Designing an antibody Fv against a Bacteroidota DUF6966 domain-containing protein

This site poses a problem of mixed chemistry. Its helices place acidic, basic and polar side chains beside nonpolar ones, so a binder must cover greasy surface without stranding a charge or hydrogen-bonding group. All structures here are computed rather than measured, and every effect on binding is a prediction drawn from them.

Target sequence: MTELQDKLIEELQNLTDLLDKYDVKNWSLTFSKIQKMIDNGDKRGIDSLKNVRGGMGSFTDLVICQINGHRIMKNEEDYANTELIRLGNLVFNTADKLNREINKNSA

Starting Fv: VH: EVKLLESGGGLVQPGGSQKLSCAASGFTLSEYFMSWVRQAPGKGLEWIGEIGYSNKYTNYTPSLKDKFIISRDNAKNTLYLQMSKVRSEDTALYYCARHDSANSEYWGQGTTLTVSS VL: DIVMTQAAFSNPVTLGTSASISCRSSKSLDGQFFGILLYWYLQKPGQSPQLLIYQVSKRASGVPDRFSSSGSGTDFTLRISRVEAEDVGVYYCAQFSDGPFTFGGGTKLEIK

Binder residues carry HC (heavy chain) or LC (light chain), and unprefixed residues belong to the target. Numbering is sequential along each chain rather than following an antibody scheme. Each mutant is compared with the parent sequence, the best design up to that point.

Mutant 1. Is predicted binding lower or higher after HC Tyr57His + LC Gly99Ala? Prediction: Neither; it is essentially the same. Like the tyrosine, HC His57 lies against Glu10, Glu11 and Asn14, and it adds a hydrogen bond to Asn14. LC Ala99 grazes Leu90, where glycine had no steady contact. These additions bring no clear benefit, and the parent stays.

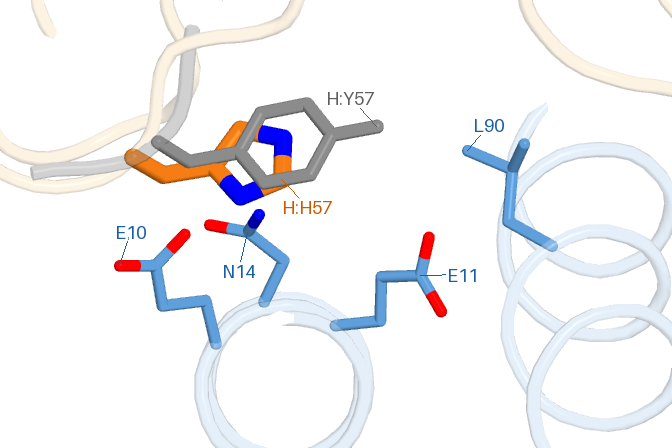
HC Tyr57His near Glu10, Glu11 and Asn14, with the old side chain gray, the new one orange and target residues blue. The close-ups each come from a single predicted structure, whose polar contacts are dashed; the text goes by what most predictions agree on, which may be fewer bonds.

Mutant 2. Does HC Tyr53Arg + LC Phe33Pro weaken modeled binding? Prediction: Yes, severely. In the parent, HC Tyr53 rests on Asn14 and Leu87, and LC Phe33 on the target's Arg53 and Phe92. The mutant cannot be placed reliably, so its contacts are unknown. Arginine may be a poor neighbor for nonpolar Leu87, but two rings vanish together and neither loss is isolated.

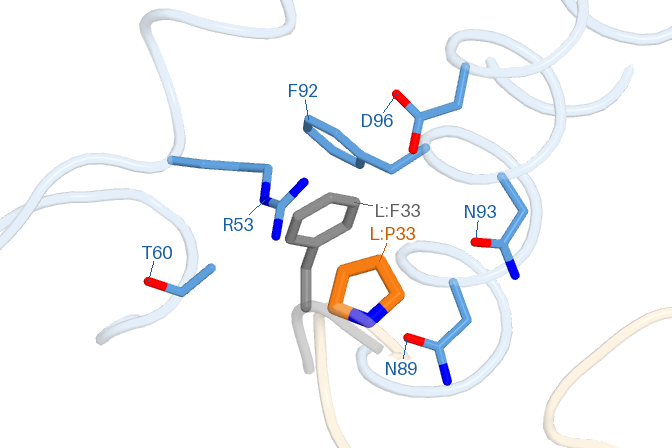
LC Phe33Pro beside target residues Arg53, Asn89 and Phe92.

Mutant 3. Does HC Glu50Arg + HC Tyr57Arg improve predicted binding, or is it a liability? Prediction: It's a major liability. No dependable pose emerges. HC Glu50 had formed a salt bridge with Arg86, and reversing its charge would bring like charges together. That plausibly outweighs any attraction between HC Arg57 and the Glu10 and Glu11 that the tyrosine covered.

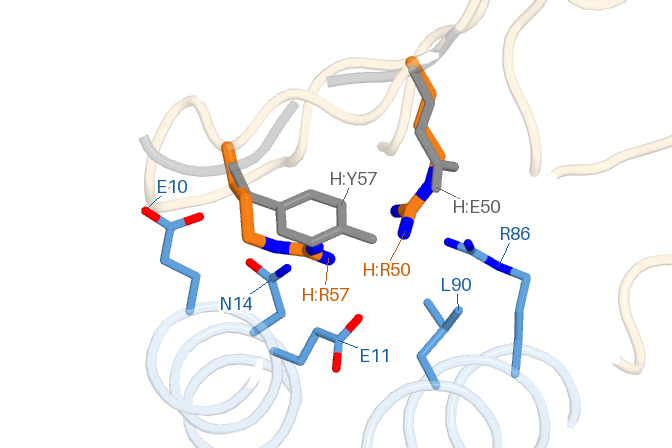
HC Glu50Arg + HC Tyr57Arg laid onto the parent's pose, near Glu10, Glu11 and Arg86.

Mutant 4. If HC Tyr53Val + HC Asp100Glu were made, would binding be expected to suffer? Prediction: Yes, badly. The complex again has no convincing arrangement. Valine may be too short to span Asn14 and Leu87 as tyrosine does. HC Asp100 only brushes Tyr79, though lengthening it could also contribute.

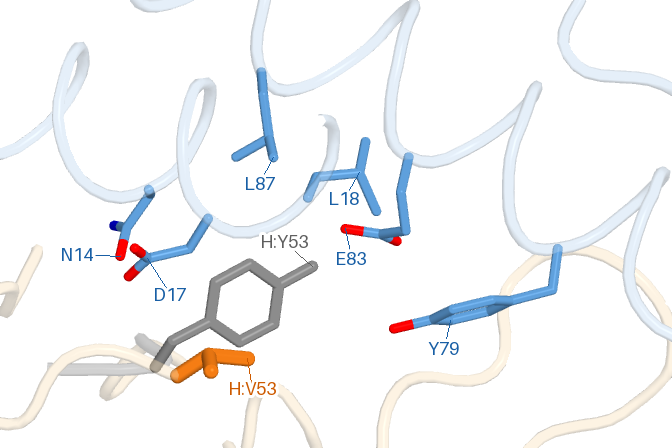
HC Tyr53Val near Asn14, Glu83 and Leu87.

Mutant 5. Is computed binding lower or higher after HC Tyr53Leu + LC Phe101Trp? Prediction: Lower. The pose is uncertain here too. LC Phe101 has no steady target contact, whereas leucine removes the ring lying on Asn14 and Leu87. Arginine, valine and leucine at HC 53 all accompany losses, which suggests that tyrosine matters, although each comes with a second mutation.

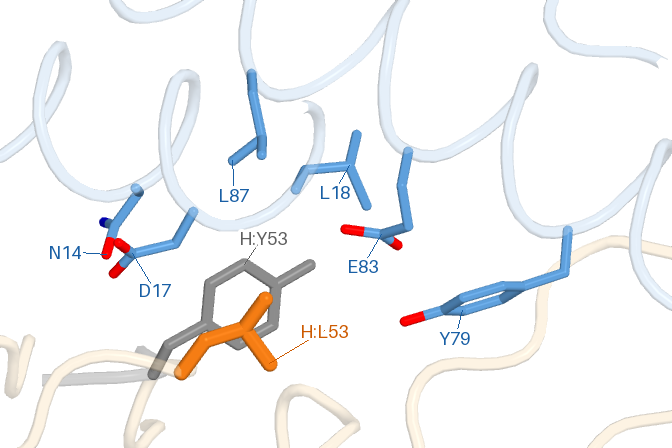
HC Tyr53Leu near Asn14, Glu83 and Leu87.

Mutant 6. Does LC Phe33Pro + LC Phe101Ser weaken predicted binding? Prediction: No, it strengthens it greatly. LC Pro33 keeps Phe92 and trades the target's Arg53 for Asn89, while LC Phe34 picks up Arg53. LC Ser97 also settles against Asn89, and HC Lys56 against Glu10. Proline may brace CDR-L1 in a suitable shape, but LC Ser101 could act indirectly despite making no steady contact. The result casts suspicion on HC Tyr53Arg in mutant 2. Both mutations enter the parent sequence.

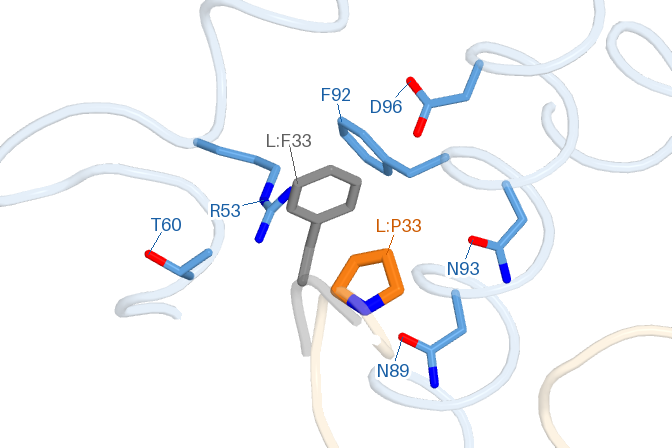
LC Phe33Pro with target residues Arg53, Asn89, Phe92 and Asn93.

Mutant 7. Does HC Glu31Lys + LC Leu37Arg improve modeled binding, or is it a liability? Prediction: It's a serious liability. The mutant finds no trustworthy pose. In the parent, HC Glu31 pairs with Lys21, and LC Leu37 sits on Ile85 and Arg86. Each mutation would put a positive charge near another, so repulsion at either spot is a reasonable explanation.

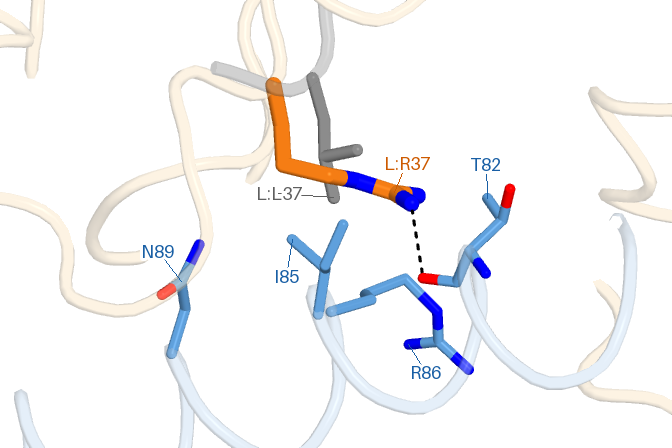
LC Leu37Arg beside Ile85 and Arg86.

Mutant 8. If HC Phe33Val + HC His99Glu were made, would predicted binding suffer? Prediction: Yes, heavily. HC Phe33 covers Asn14, Arg86 and Leu87, whereas valine only skims the surface and misses Leu87. HC Glu99, like histidine, hardly reaches Tyr79 and Arg86, and it forms no salt bridge. Hydrogen bonds appear elsewhere, but HC Tyr53 leaves Leu87 and LC Pro33 leaves Phe92. Lost nonpolar packing is the likely cost.

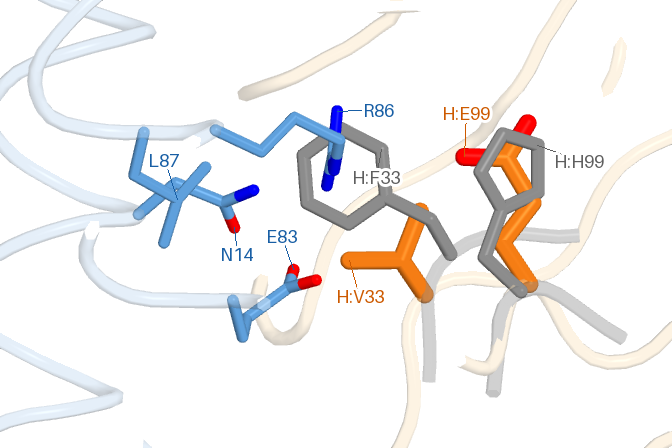
HC Phe33Val + HC His99Glu near Asn14, Arg86 and Leu87.

Mutant 9. Is predicted binding lower or higher after HC Gly52Pro + LC Tyr39Phe + LC Tyr54Lys? Prediction: Lower. HC Pro52 presses more closely on Asn14 than glycine does, and LC 39 still just brushes Thr82. LC Lys54 replaces tyrosine's packing and hydrogen bond at Asp78 with a salt bridge. Meanwhile HC Tyr53 loses Leu87, HC Lys56 loses Glu10, and HC Tyr57 shifts from Glu11 to Gln13. Proline may distort CDR-H2, though the mutations cannot be separated. The parent stays.

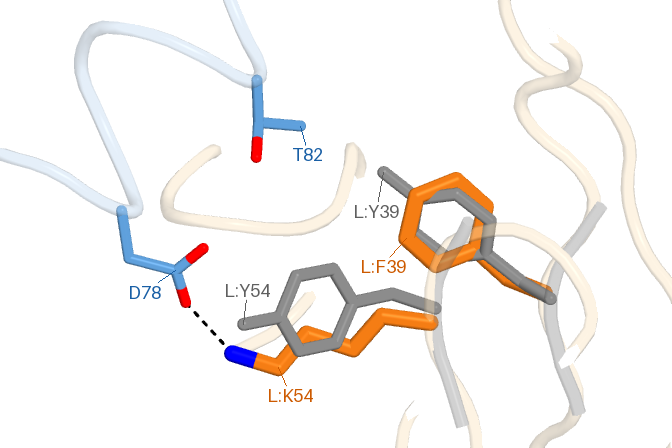
LC Tyr54Lys + LC Tyr39Phe near Asp78 and Thr82.

Mutant 10. Does LC Phe34Tyr + LC Tyr39Arg weaken computed binding? Prediction: Yes, sharply. LC Tyr34 loses the target's Arg53 but keeps Phe59, Thr60, Ile85, Gly88, Asn89 and Phe92. LC Arg39 gives up a faint touch on Thr82. Such small contact changes do not explain the drop. A hydroxyl in a largely nonpolar pocket may be costly, as may the new charge.

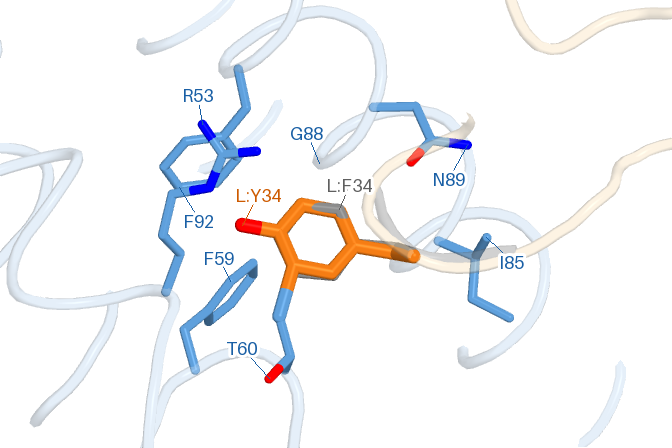
LC Phe34Tyr among Phe59, Thr60, Ile85 and Phe92.

Mutant 11. Does HC His99Gln + HC Asp100Gly improve predicted binding, or is it a liability? Prediction: It improves binding. Before and after, both positions lightly touch Tyr79, and HC 99 also grazes Arg86. The gains lie elsewhere: HC Tyr53 hydrogen-bonds to Glu83 and HC Ser104 meets Tyr79, although LC Ser97 no longer packs against Asn89. Removing an acid and adding flexibility may help CDR-H3 settle near Asp78 and Glu83. Both mutations are carried forward.

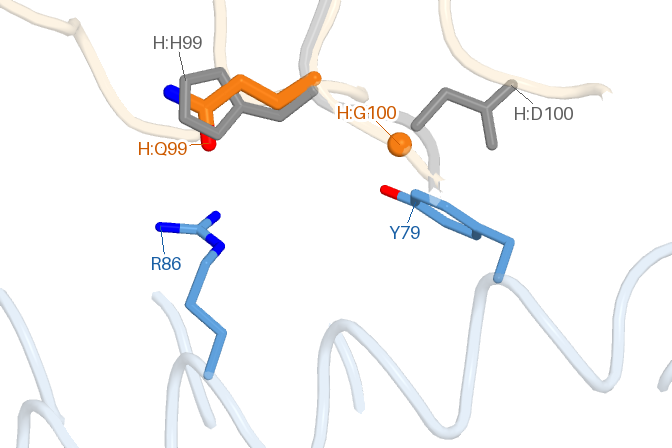
HC His99Gln + HC Asp100Gly near Tyr79 and Arg86.

Mutant 12. If HC Asn55Gly + HC Tyr57Leu + LC Phe34Leu were made, would modeled binding suffer? Prediction: No, it would actually improve. HC 55 has no steady contact in either form. HC Leu57 keeps Glu10 and Glu11 but releases Asn14. LC Leu34 sheds packing against Arg53 and Asn89, yet holds the nonpolar pocket and its backbone hydrogen bond to Asn89. HC Glu31 gains bonds to Lys21 and Tyr79, and the HC Thr58 backbone bonds to Lys7, while HC Tyr53 leaves Leu18. Smaller side chains may let the loops seat better. All three join the parent sequence, with the credit undivided.

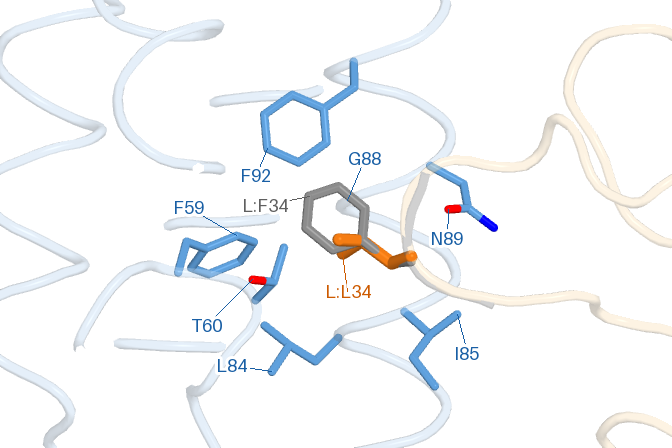
LC Phe34Leu among Phe59, Thr60, Ile85 and Phe92.

Mutant 13. Is predicted binding lower or higher after HC Leu57Phe + LC Pro100Ala? Prediction: Lower. HC Phe57 adds Lys7 to leucine's contacts with Glu10 and Glu11, but backbone hydrogen bonds disappear from HC Glu31 to Tyr79, HC Tyr53 to Asn14, and HC Thr58 to Lys7. Earlier parents accommodate a ring here, so any crowding probably depends on the current loop. LC 100 has no steady target contact either way, but losing proline could loosen CDR-L3. The parent stays.

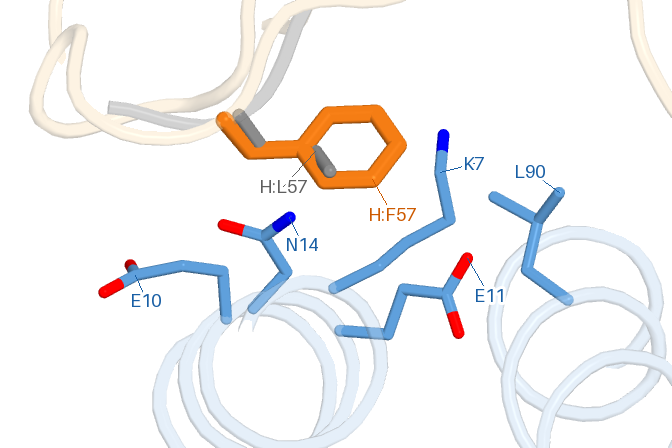
HC Leu57Phe near Lys7, Glu10 and Glu11.

Mutant 14. Does HC Tyr32Gly + HC Leu57Phe + HC Gln99Pro weaken modeled binding? Prediction: Yes, by a wide margin. HC Gly32 gives up most of the tyrosine's contact with Tyr79, and HC Pro99 cannot make the hydrogen bond to Arg86 that glutamine forms in this parent. HC Phe57 trades Glu11 for Asn14. HC Arg98 now reaches Tyr79, but HC Glu31 loses both Lys21 and Tyr79. The damage is probably shared among several anchors.

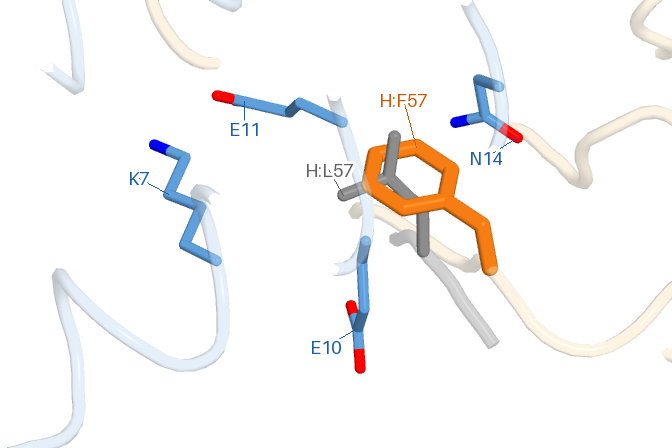
HC Leu57Phe near Glu10, Glu11 and Asn14.

Mutant 15. Does HC Leu57Lys + HC Asn103His + HC Ser104Phe improve predicted binding, or is it a liability? Prediction: It's a large liability. Despite its complementary charge, HC Lys57 only grazes Glu10 and loses Glu11. HC His103 drops a faint contact with Asn75, and HC Phe104 lacks serine's packing on Tyr79. CDR-H2 also loses backbone bonds to Asn14 and Lys7. Both loops appear to seat less well, and the parent stays.

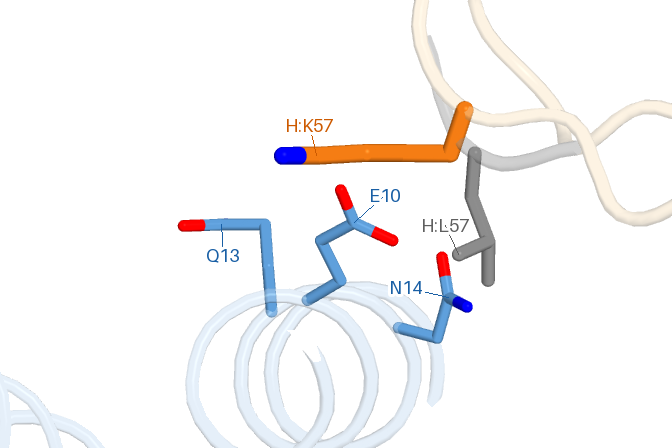
HC Leu57Lys near Glu10, Gln13 and Asn14, with the old binder laid onto the new pose.

The best design is mutant 12, which has a confidently modeled interface and is predicted to bind far better than the starting Fv. It carries HC Asn55Gly + Tyr57Leu + His99Gln + Asp100Gly and LC Phe33Pro + Phe34Leu + Phe101Ser.

Final Fv: VH: EVKLLESGGGLVQPGGSQKLSCAASGFTLSEYFMSWVRQAPGKGLEWIGEIGYSGKLTNYTPSLKDKFIISRDNAKNTLYLQMSKVRSEDTALYYCARQGSANSEYWGQGTTLTVSS VL: DIVMTQAAFSNPVTLGTSASISCRSSKSLDGQPLGILLYWYLQKPGQSPQLLIYQVSKRASGVPDRFSSSGSGTDFTLRISRVEAEDVGVYYCAQFSDGPSTFGGGTKLEIK

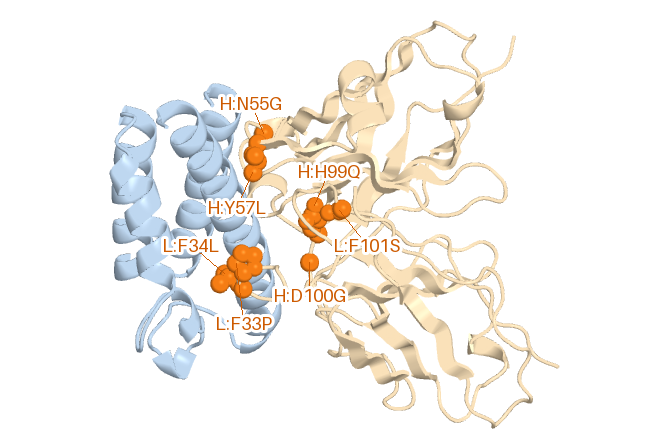
The final complex, with the target pale blue, the binder pale orange and side chains that differ from the start as orange spheres.

What does this target want from a binder? The predictions favor aromatic rings at HC 33 and HC 53 over Asn14 and Leu87, and at HC 32 against Tyr79. On the light chain they favor nonpolar residues: LC Pro33 beside Phe92, LC Leu34 in the pocket of Phe59, Ile85 and Phe92, and LC Leu37 on Ile85 and Arg86. Acids at HC 31, HC 50 and LC 98 meet Lys21, Arg86 and Lys97, though the last pairing is untested. Neutral residues suit HC 57, 99 and 100, with leucine, glutamine and glycine in the best design.

Because the mutations come in groups, each preference is an inference. The predictions argue against placing positive charge near Lys21 or Arg86, shrinking the heavy-chain aromatic anchors, adding a hydroxyl at LC 34, or installing a basic residue at HC 57 merely because glutamates lie nearby.